The target is an anti-sigma factor antagonist from an Acidobacteriota bacterium, possibly a single domain of the full protein. The site considered here is a largely helical surface bordered by loops, and the binder is a 91-residue minibinder with two helices joined by a loop.

Target sequence: MGADSPELGAGGMTLRVQTQVSGDVFILRCDGRIVFGDEGAVLRERAANMLSGTPKIVVNLDGVDYIDSGGLGLLVGLFVSAKNRGGELKLVSPKKRIKDVLRRTNLDKIFRVYGNDDEAVAAFRKEVA

Starting binder sequence: SEEELEEERARLRARLRRLREYRRILKEAIEALIRLRREEEEARGDGGGSEEHRRQLERLIRRLIRQERALKREIREVAEELEEVEEELEA

Predicted structure:
């Protein structure tokens, strides 16, 4: 159905999600806004596809300028799903605004945050000998 | 055999630890989402947040609570099974 971006299904130019694999770790590089609506649906679909392969997910937030409550809820739901499958969802490079939201909501007690993709991937390696 | 029971005890203990850790994390997630909901309700005075946002957040919270309840039951069942294995090892 059409002319819309393939990563959106229905199109939303406010979020782009790029997929990368490092060993058994899936990396979702997000650029734009993670909000309720088509943006959240794209991220959910991509993450669901990856969880069927491995529960080790990295979400890179370096390009993310804004997250609303729907986006936060999505990230929490994905984290729980990964944890339930024996893995984890790790965050990379959240900007100050995003870090402040995580701290204010106590989500910083749940998510582990890293400075770049390599550090997050390495952390998964240390958790498994 | 006694060796088989000791191996089963070890497996049940490990499973129980993992389930309890997961439940703790799930409870923290639920509490964080409830806090987020409260903050949105307080800001909503004239702010007019999306009613669909609020309903989506509520559905997520309910789903996680159902998962937490199911996990609590599973922990109880594993703990009872472990107690039975431990009693057999003492007999």
């Amino acid at each position: 159905m059409g002319a819309d971006s393939p990563e959106l299904g229905a199109g939303g130019m406010t979020l782009r999600v790029q997929t990368q694999v490092s060993g058994d770790v899936f990396i979702l590089r997000c650029d734009g806004r993670i909000v309720f609506g088509d943006e959240g649906a794209v991220l959910r679909e991509r993450a669901a596809n990856m969880l069927s392969g491995t529960p080790k997910i990295v979400v890179n937030l370096d390009g993310v300028d804004y997250i609303d409550s729907g986006g936060l809820g999505l990230l929490v739901g994905l984290f729980v799903s990964a944890k339930n499958r024996g893995g984890e969802l790790k965050l990379v490079s959240p900007k100050k605004r995003i870090k402040d939201v995580l701290r204010r909501t106590n989500l910083d007690k749940i998510f582990r945050v890293y400075g770049n993709d390599d550090e997050a991937v390495a952390a998964f390696r240390k958790e498994v000998a | 055999s006694e060796e088989e029971l000791e191996e089963e005890r070890a497996r049940l203990r490990a499973r129980l630890r993992r389930l309890r850790e997961y439940r703790r994390i799930l409870k923290e997630a639920i509490e964080a989402l409830i806090r987020l909901r409260r903050e949105e309700e307080e800001a909503r005075g004239d702010g007019g947040g999306s009613e669909e946002h609020r309903r989506q957040l509520e559905r997520l919270i309910r789903r996680l609570i159902r998962q937490e309840r199911a996990l609590k039951r599973e922990i109880r069942e594993v703990a009872e099974e472990l107690e039975e294995v431990e009693e057999e090892l003492e007999a």

All structures and binding outcomes described here come from computation, and none has been measured. The starting design has no reliably modelled position on the target. Each variant is built on the best design so far and compared with it.

Variant 1 has phenylalanine in place of Arg35 and methionine in place of Leu36, which together are predicted to be neutral for binding. Both positions lie in the binder's first helix. The complex remains uncertain, so no contacts can be assigned, and the changes are not kept.

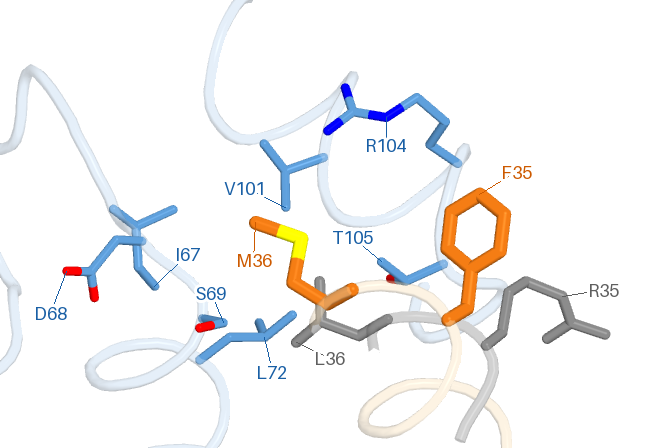
Phenylalanine in place of Arg35 and methionine in place of Leu36 near target Ser69, Leu72 and Thr105, with old side chains gray, new ones orange and target residues blue. The close-ups each come from a single predicted structure, whose polar contacts are dashed; the text goes by what most predictions agree on, which may be fewer bonds.

Variant 2 has histidine in place of Leu64, and the predicted verdict is a loss. The change puts a polar ring where the second helix had an aliphatic side chain. Neither design has a dependable placement from which to explain the result, and leucine stays.

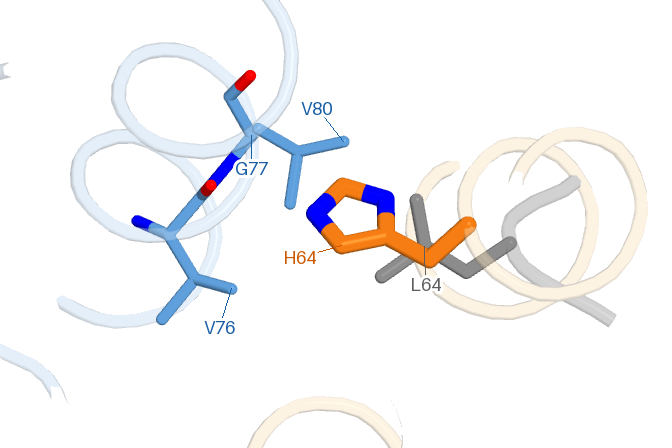
Histidine in place of Leu64, with target Val76, Gly77 and Val80.

Variant 3, with arginine in place of Ala29, is expected to bind less avidly than the best design so far. A long, charged side chain replaces a methyl group in the first helix, but the complex is too uncertain to show whether size or charge matters. Alanine is retained.

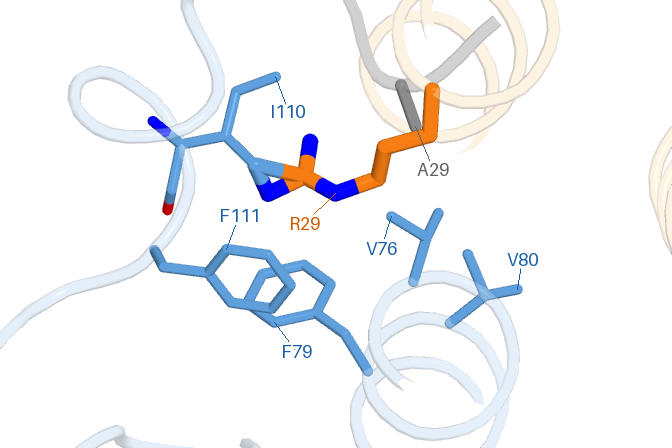
Arginine in place of Ala29, with target Val76, Phe79, Val80 and Ile110.

Introduced in variant 4, lysine in place of Arg63 makes little difference to predicted binding. The exchange preserves a positive charge on the second helix and leaves the binder's placement unresolved. It is not adopted.

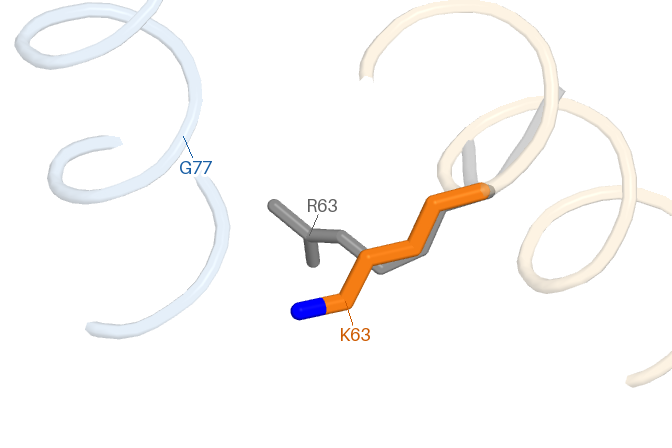
Lysine in place of Arg63, with target Gly77.

Variant 5 combines glycine in place of Ala29 with serine in place of Ala32, for a predicted loss. Both replacements favor a helix less than alanine does, so they may loosen the first helix, although there are no reliable contacts to examine. Both alanines stay.

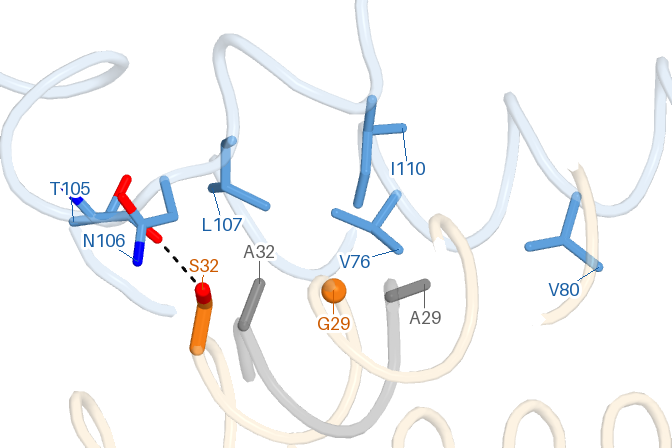
Glycine in place of Ala29 and serine in place of Ala32, with target Val76, Thr105, Leu107 and Ile110.

With histidine in place of Leu33 and glutamine in place of Leu64, variant 6 is expected to bind more weakly than the best design so far. Each helix gives up a hydrophobic side chain for a polar one. The complex is still unresolved, the two effects cannot be separated, and the pair is dropped.

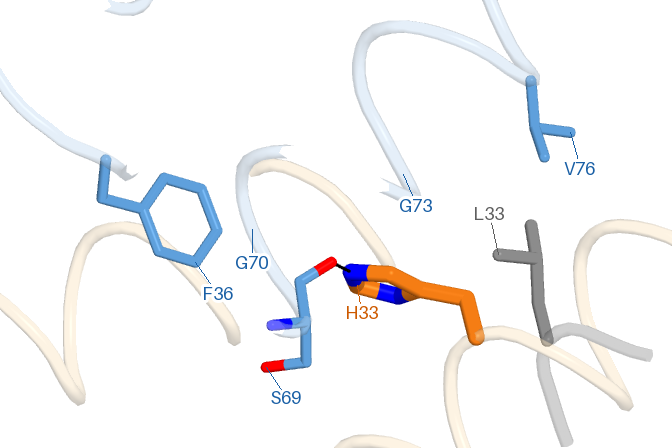
Histidine in place of Leu33, with target Ser69, Gly70, Gly73 and Val76.

In variant 7, isoleucine in place of Glu28 is a large improvement for predicted binding. The binder now takes up a well-defined position, with Ile28 of its first helix resting against target Asn106 and Ile110. A branched hydrocarbon probably suits this spot because it can cover target Ile110 without the cost of stripping water from a carboxylate. This variant becomes the best design so far.

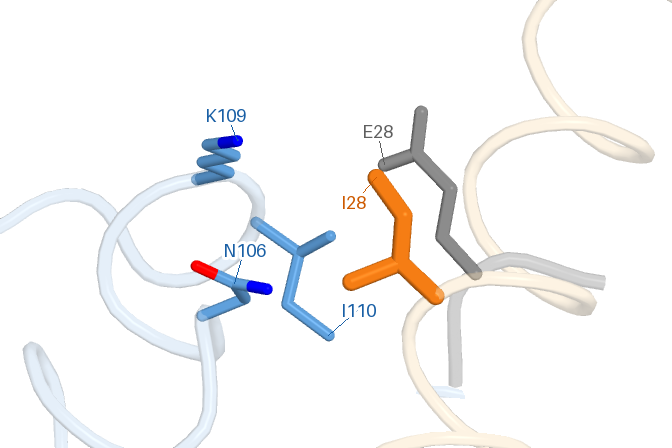
Isoleucine in place of Glu28, with target Asn106, Lys109 and Ile110.

Variant 8 has lysine in place of Glu21 and leucine in place of Arg35, and the predicted verdict is a gain. Binder Leu35 lies against target Thr105 as the arginine did, perhaps offering a better nonpolar match for the threonine's methyl group. Binder Glu21 had no stable contact, whereas Lys21 sits near the like charge of target Arg112, which is not an obvious benefit. Elsewhere, binder Tyr22 and Gln67 gain hydrogen bonds to target Asn84. Neither change can be credited alone, and both are carried forward.

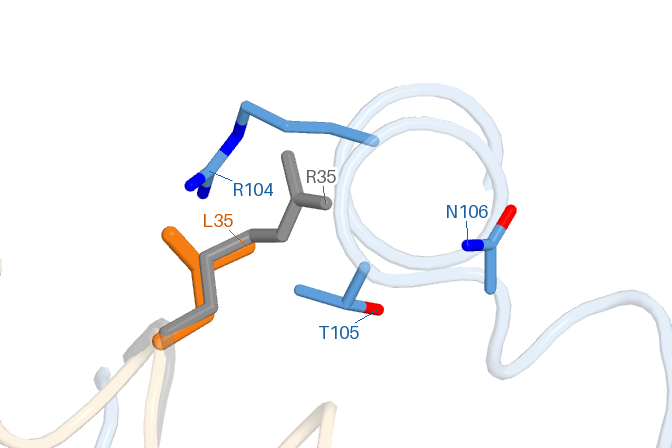
Leucine in place of Arg35, with target Arg104, Thr105 and Asn106.

Variant 9, with serine in place of Ile25 and histidine in place of Leu64, is expected to bind far less avidly than the best design so far. Binder Ile25 touched target Phe79 and Ile110, while the serine reaches only Phe79. Binder His64 still meets target Val80, but brings a polar ring to a nonpolar surface. The hydrogen bonds from binder Tyr22 to the target Val80 backbone and from binder His53 to target Ser69 disappear, as does the contact of binder Ala32 with target Thr105. Either change could be responsible, and the variant is discarded.

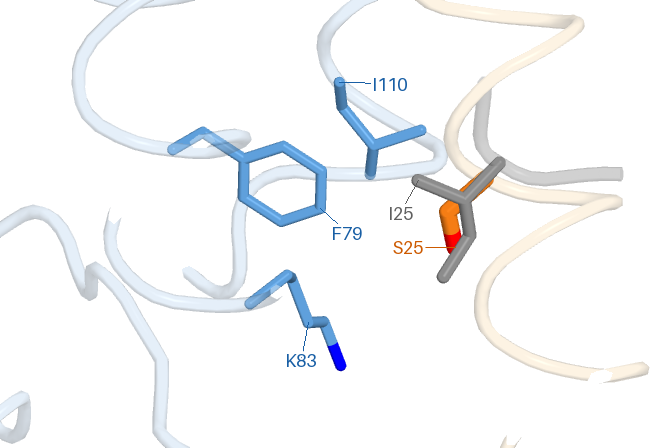
Serine in place of Ile25, with target Phe79, Lys83 and Ile110.

Introduced together in variant 10, arginine in place of Ala14 and serine in place of Ile25 improve predicted binding. Binder position 14 has no lasting target contact before or after, and this time Ser25 keeps the isoleucine's contacts with target Phe79 and Ile110. Binder Ile28 gains contact with target Lys109 and binder Arg63 forms a hydrogen bond to target Ser81, while binder Leu26 leaves target Val80. These shifts do not clearly explain the gain, but serine is evidently tolerated here, which casts suspicion on His64 in variant 9. Both changes are kept.

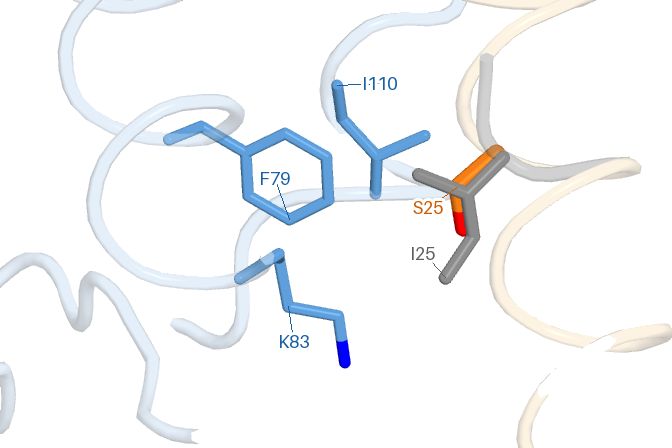
Serine in place of Ile25, shown with target Phe79, Lys83 and Ile110.

Variant 11 has leucine in place of Tyr22, and the predicted verdict is a large loss. In the first helix, the tyrosine lay against target Phe79 and Lys83 and made a hydrogen bond to target Asn84. Leucine keeps only the Lys83 contact, and more distant contacts also shift, with binder Glu52 leaving target Phe36. The position appears to need the reach of the aromatic ring, its hydroxyl group, or both, and tyrosine stays.

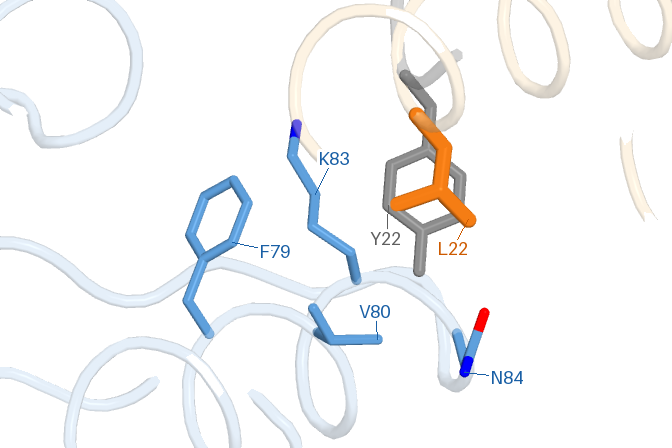
Leucine in place of Tyr22, with target Phe79, Val80, Lys83 and Asn84.

With asparagine in place of Arg18 and histidine in place of Leu64, variant 12 is expected to bind much more weakly than the best design so far. The binder no longer has a dependable placement. Binder Arg18 had no persistent target contact, whereas Leu64 covered target Val80, so the histidine is the likelier cause. Neither change is kept.

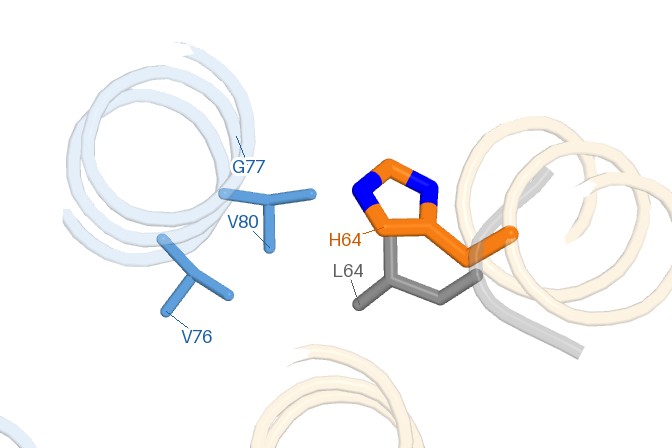
Histidine in place of Leu64, shown with target Val76, Gly77 and Val80.

In variant 13, leucine in place of Tyr22 together with histidine in place of Leu64 is a large setback for predicted binding. Binder Leu22 again touches only target Lys83, and binder His64 meets target Val76 instead of Val80. Binder Glu40 gains a hydrogen bond to the target Ser69 backbone, while binder His53 loses one to the target Gly70 backbone. Each change has already been unfavorable alone, and the rearrangement apparently does not compensate. The pair is discarded.

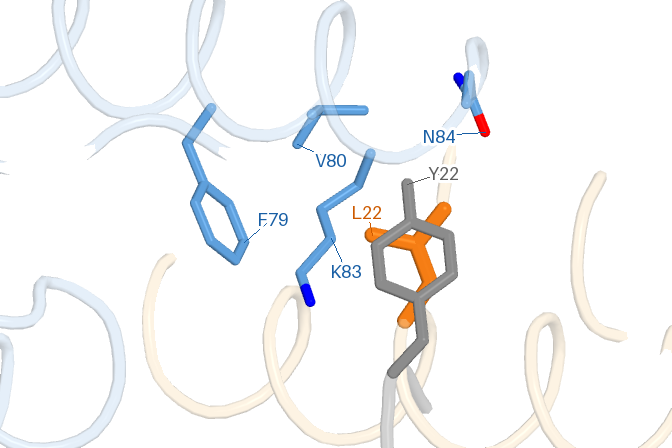
Leucine in place of Tyr22, shown with target Phe79, Val80, Lys83 and Asn84.

Variant 14 has phenylalanine in place of Leu36, and the predicted verdict is neutral. The ring keeps the leucine's contacts with target Ser69 and Leu72, leaves Thr105, and reaches Asp68 and Val101. Binder Ala29 and Leu33 gain contacts, while binder Ile28 parts from target Lys109 and binder Arg63 loses its hydrogen bond to target Ser81. There seems to be room for a larger hydrophobic group, but no net benefit, so leucine remains.

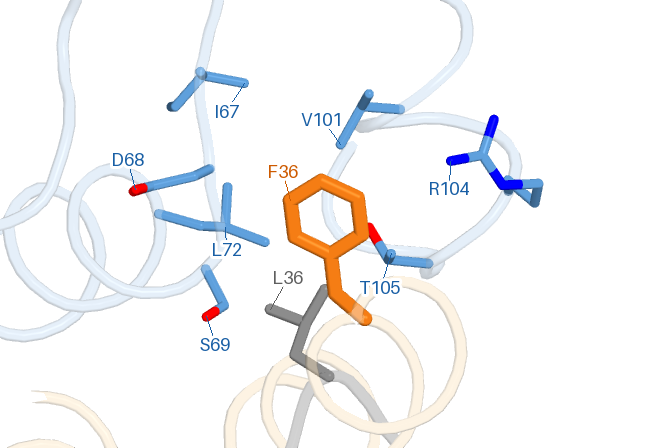
Phenylalanine in place of Leu36, with target Asp68, Ser69, Leu72, Val101 and Thr105.

Variant 15, with asparagine in place of Arg18 and serine in place of Gly47, is expected to bind about as avidly as the best design so far. Neither position, one in the first helix and one in the binder's loop, holds a stable target contact before or after. The changes are not adopted, but the tolerance of Asn18 further implicates His64 in variant 12.

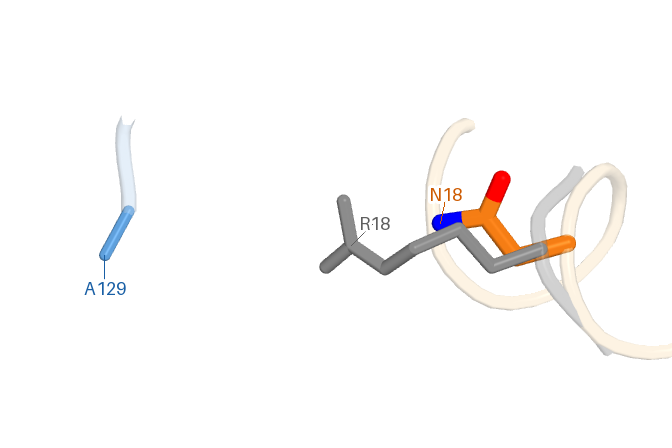
Asparagine in place of Arg18, with target Ala129.

Introduced in variant 16, histidine in place of Ala32 is a major setback for predicted binding. The alanine's methyl group fitted against target Thr105 and Leu107, and with histidine the binder's position becomes uncertain. The ring is probably too bulky or too polar for this close approach of the first helix. Alanine is retained.

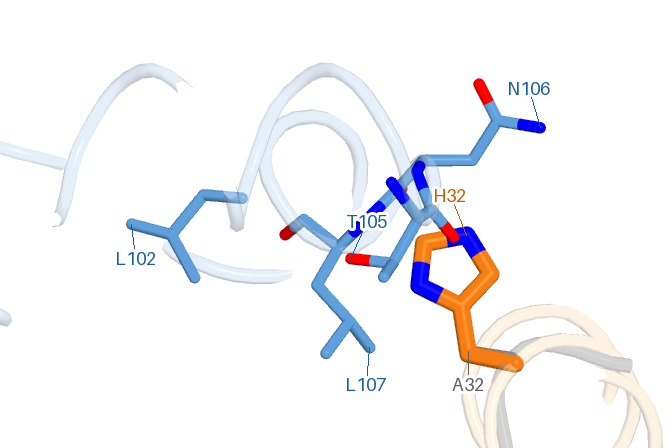
Histidine in place of Ala32, overlaid on the earlier design's pose, with target Leu102, Thr105, Asn106 and Leu107.

Variant 17 has tyrosine in place of Leu33, and the predicted verdict is a large loss. The leucine rested on target Val76, whereas the tyrosine lies against target Leu72 and Gly73 and forms a hydrogen bond to the Gly73 backbone. On the second helix, binder His53 loses its hydrogen bonds to target Ser69 and the Gly70 backbone. The new polar contact apparently cannot make up for the lost valine contact and this wider disturbance, so leucine stays.

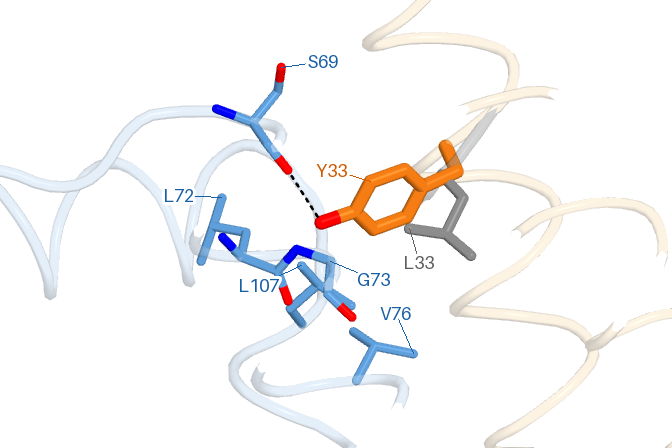
Tyrosine in place of Leu33, with target Ser69, Leu72, Gly73 and Val76.

With lysine in place of His53 and leucine in place of Gln67, variant 18 is expected to bind more avidly than the best design so far. Both changes are in the second helix. Binder Lys53 keeps the histidine's contact with target Phe36 and trades its hydrogen bonds to target Ser69 and Gly70 for a salt bridge with target Asp68. Binder Leu67 gives up the glutamine's hydrogen bond to target Asn84 and only grazes that residue and Val80. Binder Glu40 now rests against target Ser69 and binder Leu60 against target Val76, while binder Ile28 leaves target Lys109. The salt bridge is a plausible source of the gain, though neither change is tested alone. Both are carried forward.

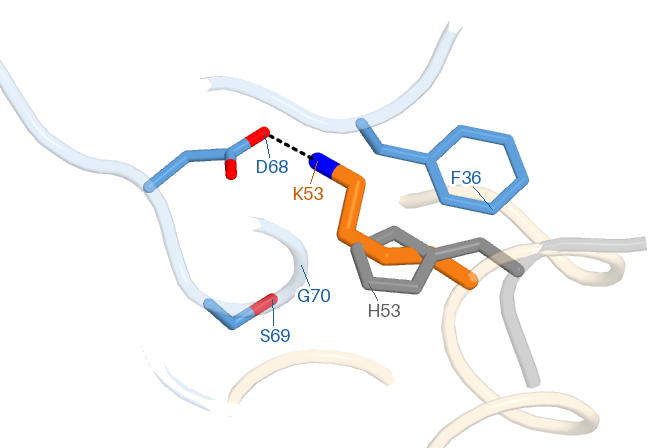
Lysine in place of His53, with target Phe36, Asp68, Ser69 and Gly70.

In variant 19, methionine in place of Glu40 together with tryptophan in place of Leu64 is a large setback for predicted binding. Binder Glu40 made a hydrogen bond to target Ser69 and binder Leu64 covered target Val80, but the variant has no reliable placement. Methionine cannot replace the carboxylate's hydrogen bond, and tryptophan may be too large for the space beside the valine. Either could account for the result, and neither is kept.

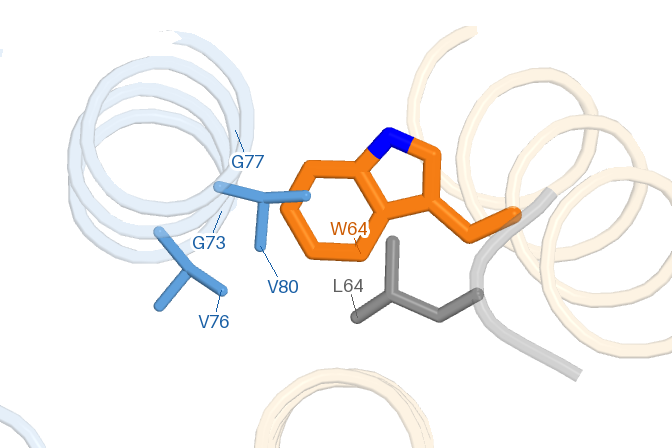
Tryptophan in place of Leu64, with target Gly73, Val76, Gly77 and Val80.

The best design overall is variant 18, which has a confidently modelled interface and is predicted to bind far better than the starting design. It carries the changes from variants 7, 8, 10 and 18: Arg14, Lys21, Ser25, Ile28, Leu35, Lys53 and Leu67.

Final binder sequence: SEEELEEERARLRRRLRRLRKYRRSLKIAIEALILLRREEEEARGDGGGSEEKRRQLERLIRRLIRLERALKREIREVAEELEEVEEELEA

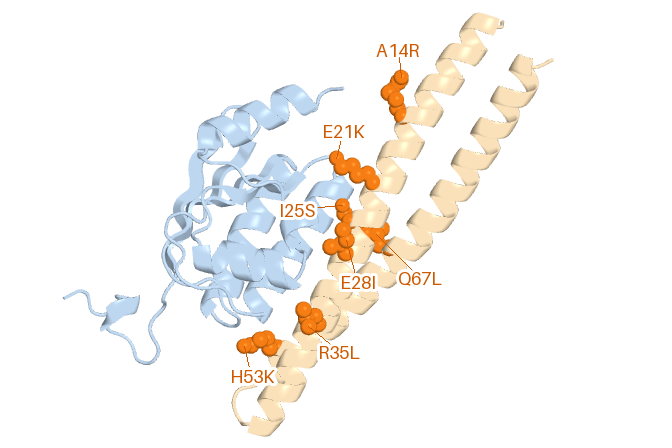
The whole final complex, with the target pale blue, the binder pale orange and the side chains that differ from the starting design as orange spheres.

Against this target, the predictions favor a core of small and medium nonpolar side chains spread over both binder helices. The clearest evidence is for isoleucine at binder position 28, against target Asn106 and Ile110. Binder Ala32 fits against target Thr105 and Leu107, and binder leucines at 33 and 60 cover target Val76, at 35 and 36 cover Thr105, and at 64 cover Val80. Position 36 also accepts phenylalanine, and serine can suffice at position 25 beside target Phe79 and Ile110.

Around this core, the predictions favor tyrosine at binder position 22, lying along target Lys83 and hydrogen bonding to Asn84. The final model also pairs binder Lys53 with target Asp68, binder Glu39 with target Arg104, binder Glu40 with target Ser69 and binder Arg63 with target Ser81, while binder Glu52, Lys53 and Gln56 lie against target Phe36. The separate contributions of these contacts are not established.

The predictions disfavor glutamate at binder position 28, leucine at 22, arginine at 29, histidine at 32 and tyrosine at 33. Every variant that replaces Leu64 also fares worse, although only histidine is tested alone. The favored pattern is to keep compact nonpolar side chains over the target's hydrophobic surface and to place charged groups at its edges, where the target offers a partner.